Design review of a minibinder against the molybdopterin synthase sulfur carrier subunit

An arginine on a surface loop marked the binding site on this target, the bacterial molybdopterin synthase sulfur carrier subunit. Beside it lay a largely nonpolar stretch of sheet with an exposed phenylalanine, bordered by charged residues and the C-terminal tail. The binder was a 92-residue miniprotein that met this surface with its strands and loops.

Target sequence: MSRIAARGMITVDVRFFAVLRERAGGERRRVELPGGSTVAALRAHLRERLPELPEGYAVAVGRAYAASEHVLEDGDEVALIPPVSGG

Starting binder sequence: EVRYKKEIIGGNEVEVAESPEAEELRDLLRRAAPNANLLMEQQKGEIITLYLALEREEMEEFIRKAGERFEIVRKEISEIKNGVHVMLELRR

The two are predicted to dock like this:
């Protein structure tokens, strides 16, 4: 049973590390998304607004790794972790 | 090339590097920061990069102990409600 979709917007606090910080132009960004949005929705939002970000970064929400289908909640603290570079 | 294996650290299943230096760092982490979550570990050559979520006090103790045996090449810290997110680049 999924949660009832929240009405209105949620705000998540996105933190960028290493090369992602450089590509995002900063260490953190507050991102507004519709209630019920997933990590996949966050990835789409960031791809549109920050096209310099590489694809394939990992996402952690709070203290735990989060899959693309993970449902975000208002106030979530999200870390983006660069993908392994081949060289 | 560094090989990886899966381990459970702080309740997370994480792919970790199979190298003596990475194993030493994970052992130090377990002792210095028992409540830490290892979010990701990467190793490229001699540089080991750890992404952690942990209490600030545990981070400080881990950094102190790791610094006795490793050079901390880069450190990026971000405050969160229940501690910090940290990226550390270390080399022996």
């Amino acid at each position: 049973m999924s949660r009832i979709a929240a009405r209105g917007m949620i705000t998540v606090d996105v933190r960028f590390f290493a090369v992602l910080r450089e590509r995002a132009g900063g260490e953190r960004r507050r991102v507004e998304l519709p209630g019920g949005s997933t990590v996949a929705a966050l990835r789409a939002h960031l791809r549109e607004r920050l096209p310099e970000l590489p694809e394939g970064y990992a996402v952690a929400v709070g203290r735990a790794y989060a899959a693309s289908e993970h449902v975000l909640e208002d106030g979530d603290e999200v870390a983006l972790i660069p993908p392994v570079s081949g060289g | 090339e560094v090989r990886y294996k899966k381990e459970i650290i702080g309740g997370n299943e994480v792919e970790v590097a199979e190298s003596p230096e990475a194993e030493e760092l994970r052992d130090l982490l377990r002792r210095a920061a028992p409540n830490a979550n290892l979010l990701m570990e990467q190793q490229k050559g001699e540089i080991i990069t750890l992404y952690l979520a942990l209490e600030r006090e545990e981070m400080e103790e881990f950094i102190r102990k790791a610094g006795e045996r490793f050079e901390i090449v880069r450190k990026e810290i971000s405050e969160i409600k229940n501690g910090v997110h940290v990226m550390l680049e270390l080399r022996r």

All structures and binding changes described here were a computational model's predictions, and none was observed experimentally. Each step changed the reference, meaning the best binder up to that point, and was judged against it.

In the first step, Glu15Arg did not alter the binder's predicted affinity for the target. The glutamate, on the second strand, had no steady partner, and the arginine only grazed Val84 in the target's tail. Binder Glu76 also stopped packing against target Arg21. The starting design remained the reference.

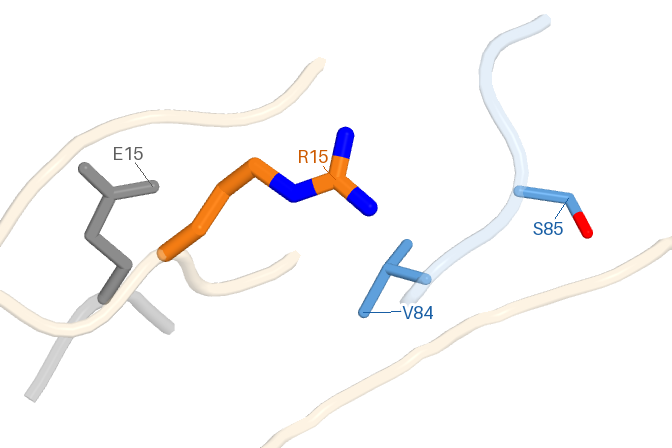
Glu15Arg near target Val84 and Ser85, with the old side chain in gray, the new one in orange and target residues in blue. These views use one predicted model apiece and draw its polar contacts as dashes; some don't hold up in repeat predictions, and the text doesn't count them.

With Glu76Met, the binder was predicted to bind as before. On the fifth strand, the glutamate had packed against target Phe17 and Arg21, formed a salt bridge with Arg21 and hydrogen-bonded to the backbone of Ala18. Methionine kept only the packing, and binder Asn82 lost its backbone bond to target Arg63. The polar contacts may have been worth little more than the cost of stripping water from a carboxylate. The change was not kept.

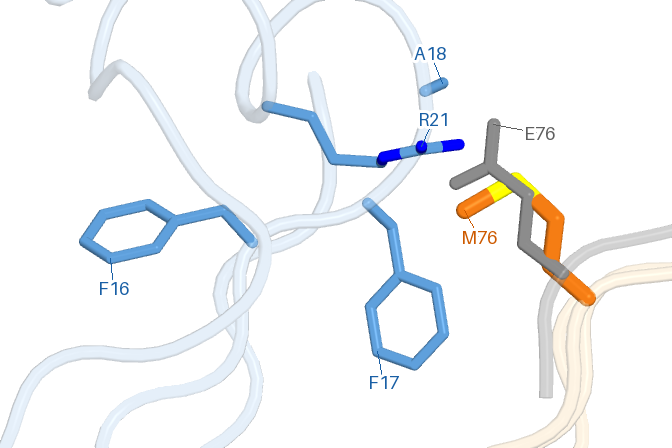
Glu76Met beside target Phe17, Ala18 and Arg21.

His85Trp was evaluated next and greatly helped predicted binding. The histidine, on the sixth strand, had rested on target Phe17 and Ala79 and hydrogen-bonded to the backbone of Gly62. Tryptophan preserved all of this and also packed against target Arg15, Gly62, Glu77 and Val78. Its larger ring probably filled space that histidine left open while still offering a ring NH as a donor. Binder Lys81 gained a bond to the backbone of target Gly75, though Glu76 lost its packing on target Arg21. This design became the reference.

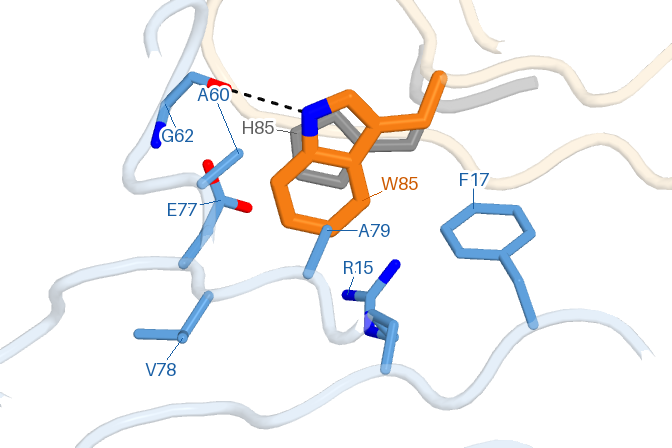
His85Trp among target Arg15, Phe17, Gly62, Glu77, Val78 and Ala79.

According to the model, Glu76Gln likely had no effect on binding. Glutamine gave up the salt bridge to target Arg21 but packed against it and Phe17, and it hydrogen-bonded to the backbones of both Phe16 and Ala18. Binder Asn37 also gained a bond to target Arg63. As with methionine, the negative charge appeared dispensable. The reference kept its glutamate.

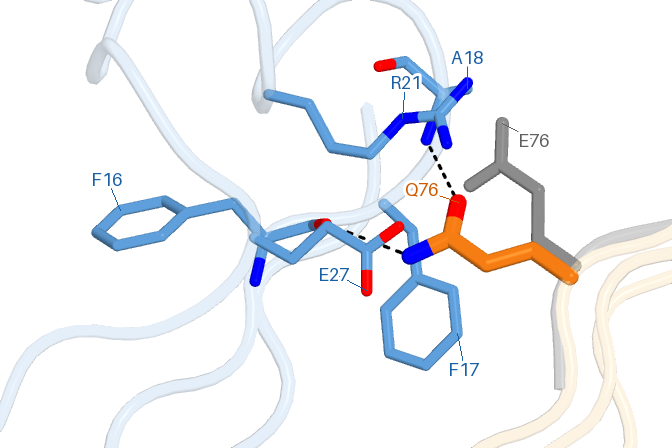
Glu76Gln with target Phe16, Phe17, Ala18 and Arg21.

Modeling suggested that, upon Leu39Gly, the binder lost a great deal of affinity. From the third strand, the leucine had covered target Ala60, Ala64 and Ile81, whereas glycine merely brushed Tyr65. New packing between binder Ile80 and target Gly62 did not compensate. Removing the side chain presumably uncovered a nonpolar patch, and glycine may also have loosened the strand. Leu39 stayed.

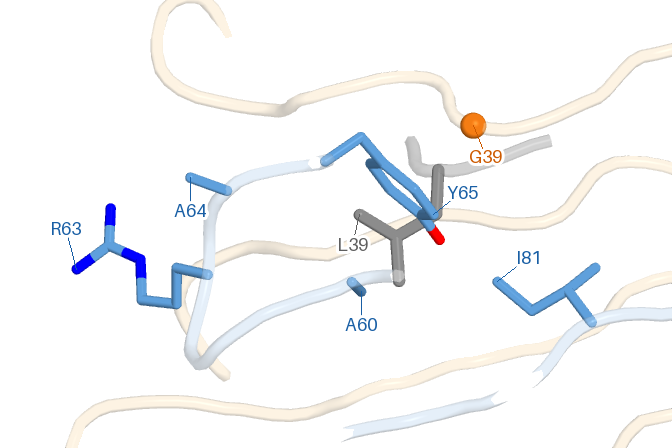
Leu39Gly over target Ala60, Ala64, Tyr65 and Ile81.

Asn12Val, on the binder's second strand, left predicted affinity about where it was. The asparagine had made only glancing contact with target Arg63 and Ala64, and valine made no steady contact, so there seemed to be little to lose. The reference was unchanged.

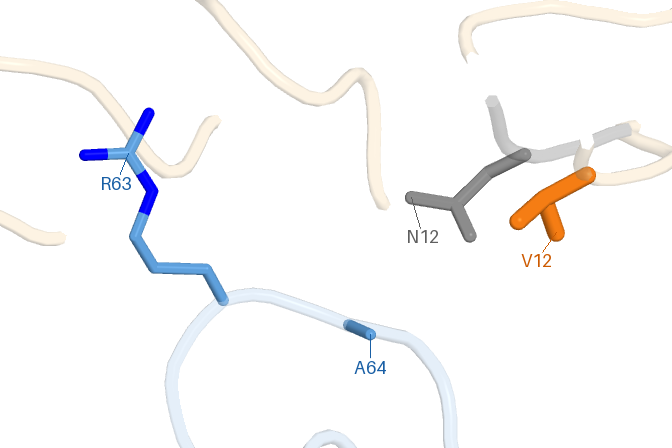
Asn12Val near target Arg63 and Ala64.

Carrying Asn12Tyr instead, the binder was again expected to bind as before. The larger ring only skimmed target Tyr65, suggesting that it found no surface to settle on. Binder Gln42 gained a hydrogen bond to the backbone of target Pro83, with no evident benefit, and the change was set aside.

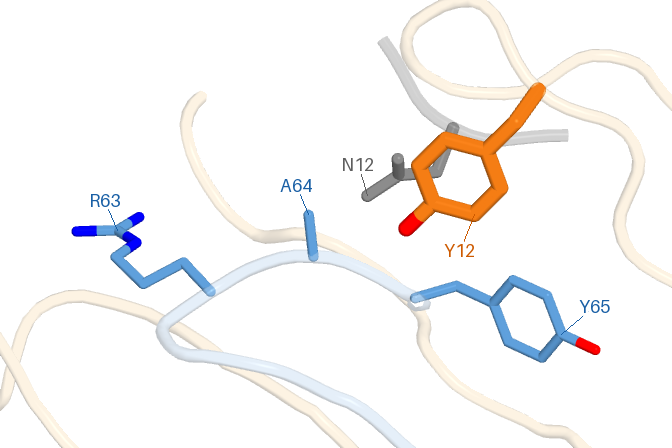
Asn12Tyr near target Arg63, Ala64 and Tyr65.

Ala36Ser, Glu41Lys and Glu76Lys were evaluated together and hurt predicted binding. Serine lost the alanine's faint loop contact with target Arg63, and position 41 had no steady partner in either form. Lys76 abandoned target Phe17, Ala18 and Arg21 for a salt bridge with Glu27, plausibly repelled by the arginine. Binder Ile9 and Leu39 gained packing on target Tyr65. Lys76 was the most obvious suspect, but the step did not isolate it, and none of the changes was kept.

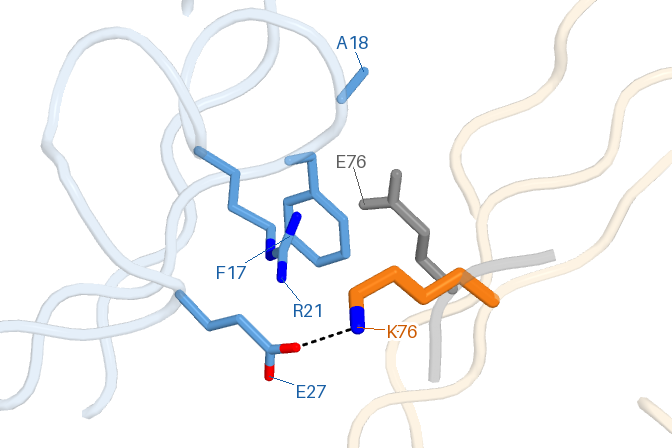
Glu76Lys with target Phe17, Ala18, Arg21 and Glu27.

By the model's account, the combination of Asn12Trp, Gln42Asn and Met87Leu likely diminished binding. Trp12 only grazed target Ala64 and Tyr65. Asn42, on the third strand, still packed on target Val84, and Leu87, on the sixth, lightly touched Ala18 as well as the Phe17 that methionine had brushed. Such similar contacts did not explain the loss, and the reference stood.

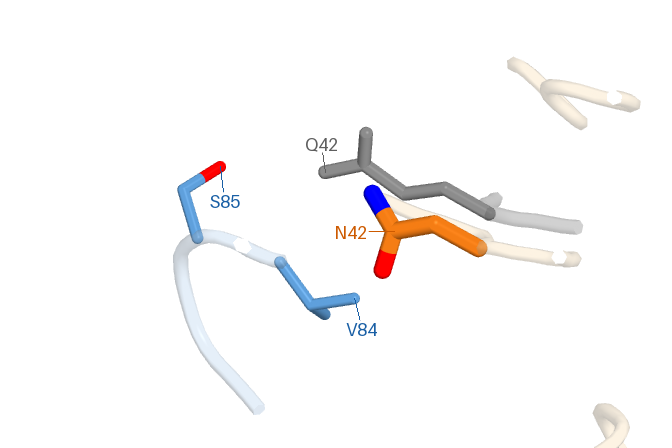
Gln42Asn beside target Val84 and Ser85.

Modeling indicated that, with Ser78Tyr and Asn82Gln, the binder gained affinity. The serine, on the fifth strand, had hydrogen-bonded to target Arg15. Tyrosine instead packed against Arg15, Phe16, Phe17 and Glu27 and bonded to the backbones of Phe16 and Glu27, a good use of a ring with a polar tip on a mixed surface. In the following loop, Gln82 kept the backbone bond to target Arg63 and added packing against it, while binder Glu76 regained its packing on target Arg21. The tyrosine made the larger visible difference, but the credit could not be divided. Both changes entered the reference.

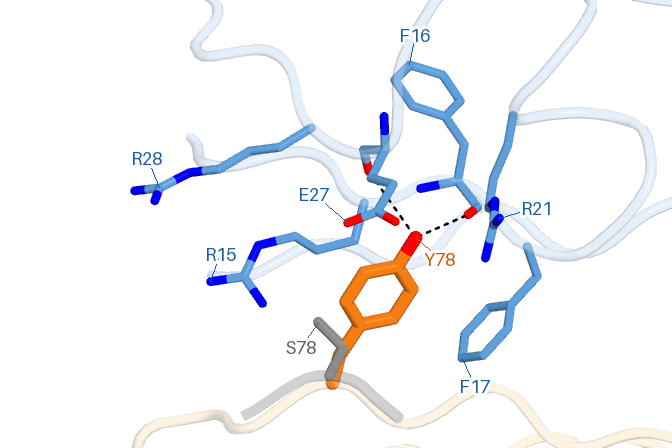
Ser78Tyr against target Arg15, Phe16, Phe17 and Glu27.

Together, Asn37Lys, Tyr51Phe and Glu76Lys decreased the binder's predicted affinity. Lys37, on the third strand, lost the asparagine's bond to the backbone of target Arg63 and brought a like charge near it. Phe51, on the fourth, stayed on target Phe17 and Ile81 but traded Pro82 for Ala79, and Lys76 again turned to target Glu27. Binder Tyr78 lost both of its bonds to the target backbone, and Leu39 slipped off target Ala64. New contacts with target Val84, Tyr65 and Arg63 did not make up the difference. Lysines near the target's arginines were a plausible but unproven cause, and the set was dropped.

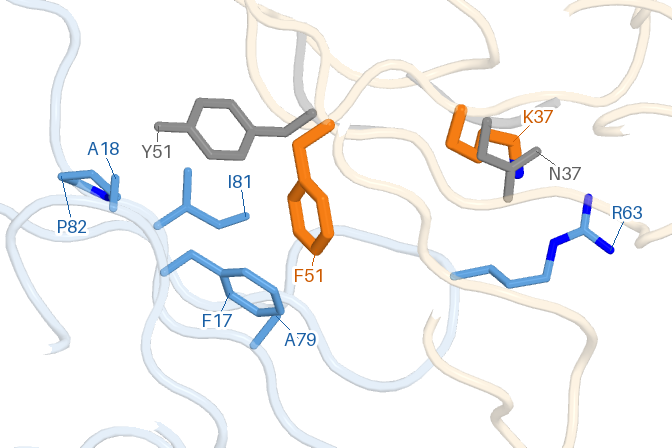
Tyr51Phe and Asn37Lys with target Phe17, Arg63, Ala79, Ile81 and Pro82.

Given Glu15Arg on the current reference, the binder was predicted to bind about as readily as without it. This time the arginine packed on target Val84, as did binder Met40, but binder Glu79 lost its backbone bond to target Arg15. The gains and the loss may have cancelled, and the change was not adopted.

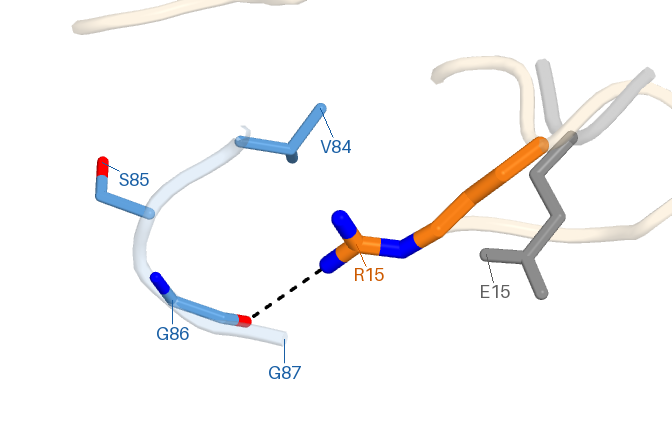
Glu15Arg beside the target's tail, from Val84 to Gly87.

The pair Ala53Val and Lys81Asn neither helped nor hurt computed binding. Valine, on the fourth strand, packed on target Arg63 as alanine had. In the loop, Asn81 lost the lysine's bond to target Gly75 but kept the packing and backbone bond with Glu77, the latter needing no particular side chain. Binder Leu39 gained a backbone bond to target Tyr65, and Met40 packed on target Val84. The reference was retained.

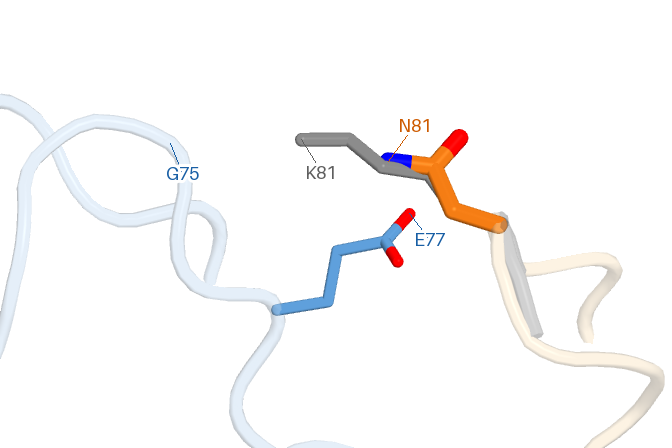
Lys81Asn next to target Gly75 and Glu77.

In the model, Asn12Glu likely made no difference to binding. The glutamate lost the asparagine's light contact with target Ala64 and Tyr65 and found no steady partner, although binder Glu55 formed a salt bridge with target Arg63. Like valine and tyrosine here, it probably sat too far toward the rim to matter, and it was not kept.

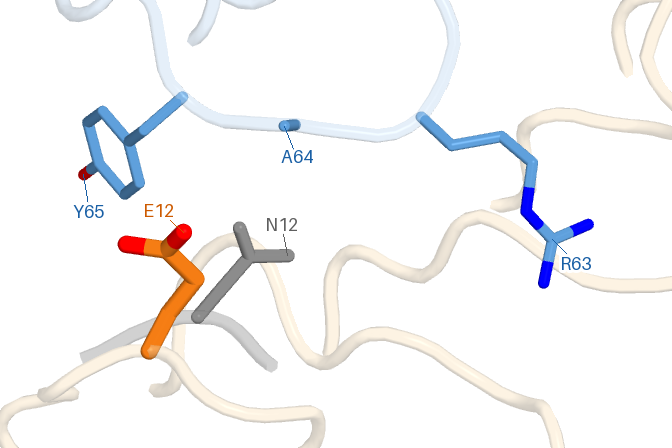
Asn12Glu near target Arg63, Ala64 and Tyr65.

Upon Leu54Phe and Glu76Tyr, modeling suggested that the binder lost affinity. Position 54, on the fourth strand, went from grazing target Arg63 to making a backbone bond with it. Tyr76 packed on target Phe17 and Arg21 without the glutamate's polar contacts, and binder Tyr78 lost its bond to target Glu27. Methionine had shed the same polar contacts harmlessly, so crowding by either new ring seemed a likelier cause. Neither was kept.

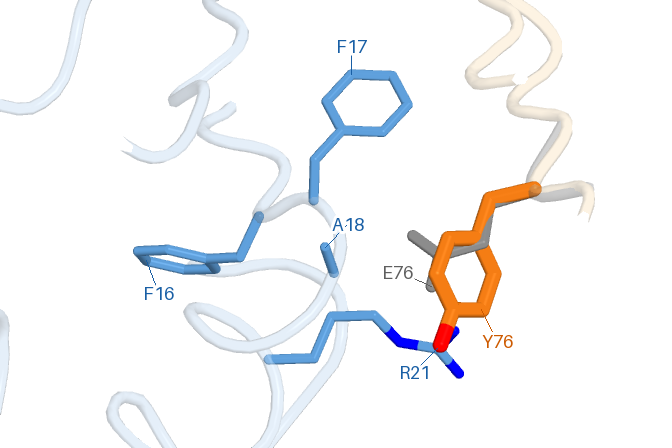
Glu76Tyr beside target Phe16, Phe17, Ala18 and Arg21.

Within the binder's third strand, Met40Val increased predicted affinity. Both residues packed on target Ile81, and the only new contact was the salt bridge between binder Glu55 and target Arg63, which had appeared earlier without benefit. The contacts therefore did not account for the gain, though a compact, beta-branched side chain may have steadied the strand beside Leu39. Val40 joined the reference.

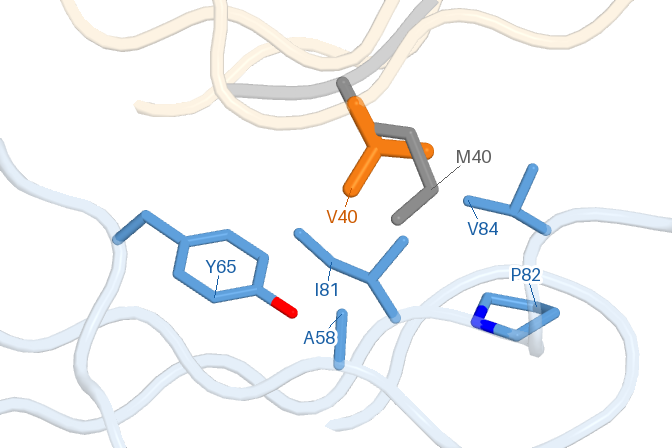
Met40Val near target Tyr65, Ile81, Pro82 and Val84.

With Glu15Arg, Asn37Asp and Ile80Phe, the binder was predicted to bind more readily. Asp37 replaced a bond to the backbone of target Arg63 with a salt bridge to its side chain. In the loop, Phe80 extended the isoleucine's packing on target Glu77 to Gly62 and Arg63. Binder Arg15 only brushed target Val84. Binder Asn12 and Ala53 gained hydrogen bonds with target Tyr65 and Arg63, respectively, while Gln42 lost its bonds to target Pro82 and Pro83. Since Glu15Arg alone had been neutral, the charge pairing and the ring around Arg63 were the likelier contributors, though neither was tested singly. All three changes were carried forward.

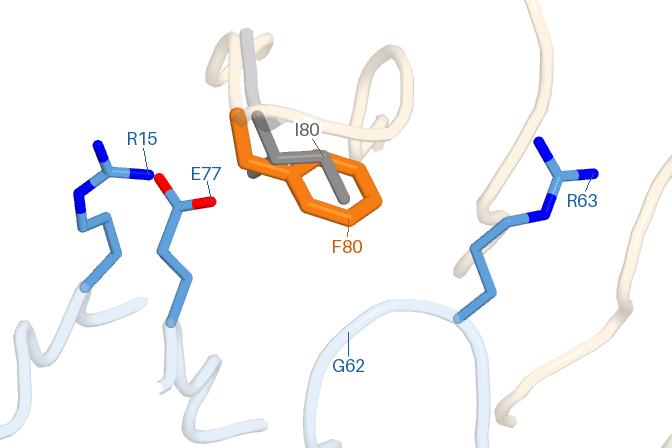
Ile80Phe among target Arg15, Gly62, Arg63 and Glu77.

Lys44Glu, on the third strand, neither helped nor hurt binding in the model. The lysine had packed on Gly87 at the tip of the target's tail, and glutamate made no steady contact. A touch on a probably mobile terminus seemed to be worth little. The reference kept Lys44.

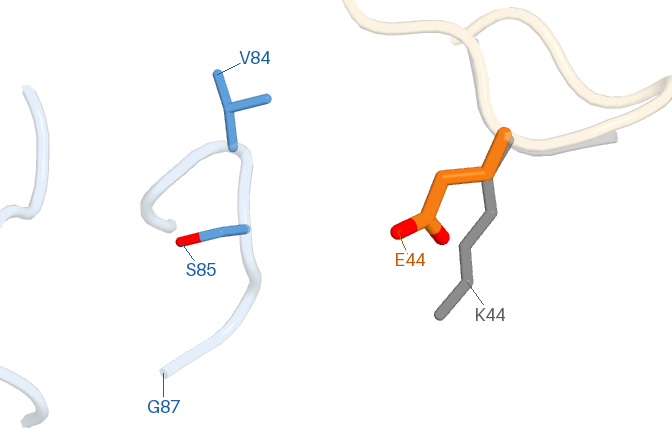
Lys44Glu near target Val84, Ser85 and Gly87.

From what the model said, Phe80Trp likely weakened binding. Tryptophan packed on the same target residues, Gly62, Arg63 and Glu77, but the surrounding contacts shifted. Binder Glu55 lost its salt bridge to target Arg63, and Gln82 lost both its backbone bond and its packing there. Binder Asn12 and Asp37 picked up contacts around that arginine, yet the bulkier ring appeared to have disturbed a better arrangement. Phe80 stayed.

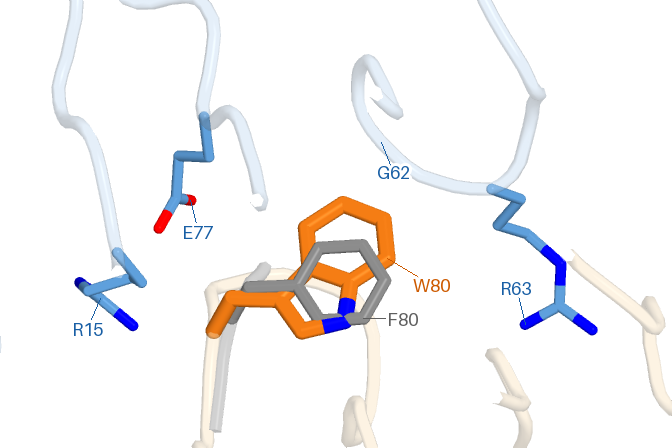
Phe80Trp among target Arg15, Gly62, Arg63 and Glu77.

The best design overall carried Glu15Arg, Asn37Asp, Met40Val, Ser78Tyr, Ile80Phe, Asn82Gln and His85Trp. It was predicted to bind far better than the starting design, with a confidently modeled interface.

Final binder sequence: EVRYKKEIIGGNEVRVAESPEAEELRDLLRRAAPNADLLVEQQKGEIITLYLALEREEMEEFIRKAGERFEIVRKEIYEFKQGVWVMLELRR

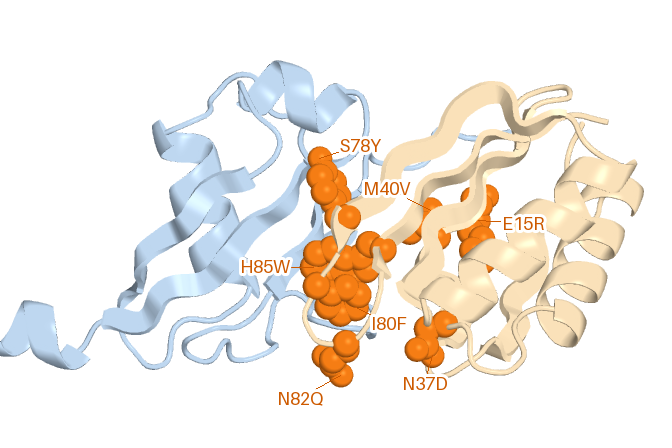
The whole final complex, with the target in pale blue, the binder in pale orange and the side chains that differ from the start as orange spheres.

Above all, the predictions favored covering the target's nonpolar surface with well-fitted side chains. The clearest cases were tryptophan at binder position 85, lying between target Phe17 and Gly62, and leucine at 39, over target Ala60, Ala64 and Ile81. Valine was preferred to methionine at 40, and binder Tyr51 spanned target Phe17, Ile81 and Pro82. Tyrosine at 78, favored together with Gln82, supplied both packing and a bond to the target's backbone. Around target Arg63, the preferred arrangement combined acidic binder residues at 37 and 55, phenylalanine at 80 and backbone bonds from 35, 53 and 82, although that evidence came largely from grouped changes.

Binder position 76 accepted glutamate, glutamine or methionine, all flexible enough to lie against target Phe17, and single changes at 12, 15 and 44 made little predicted difference. The predictions argued against glycine at 39 and against enlarging Phe80 to tryptophan. More tentatively, they disfavored lysine at 37 or 76, near the target's arginines, and the pairing of aromatic rings at 54 and 76.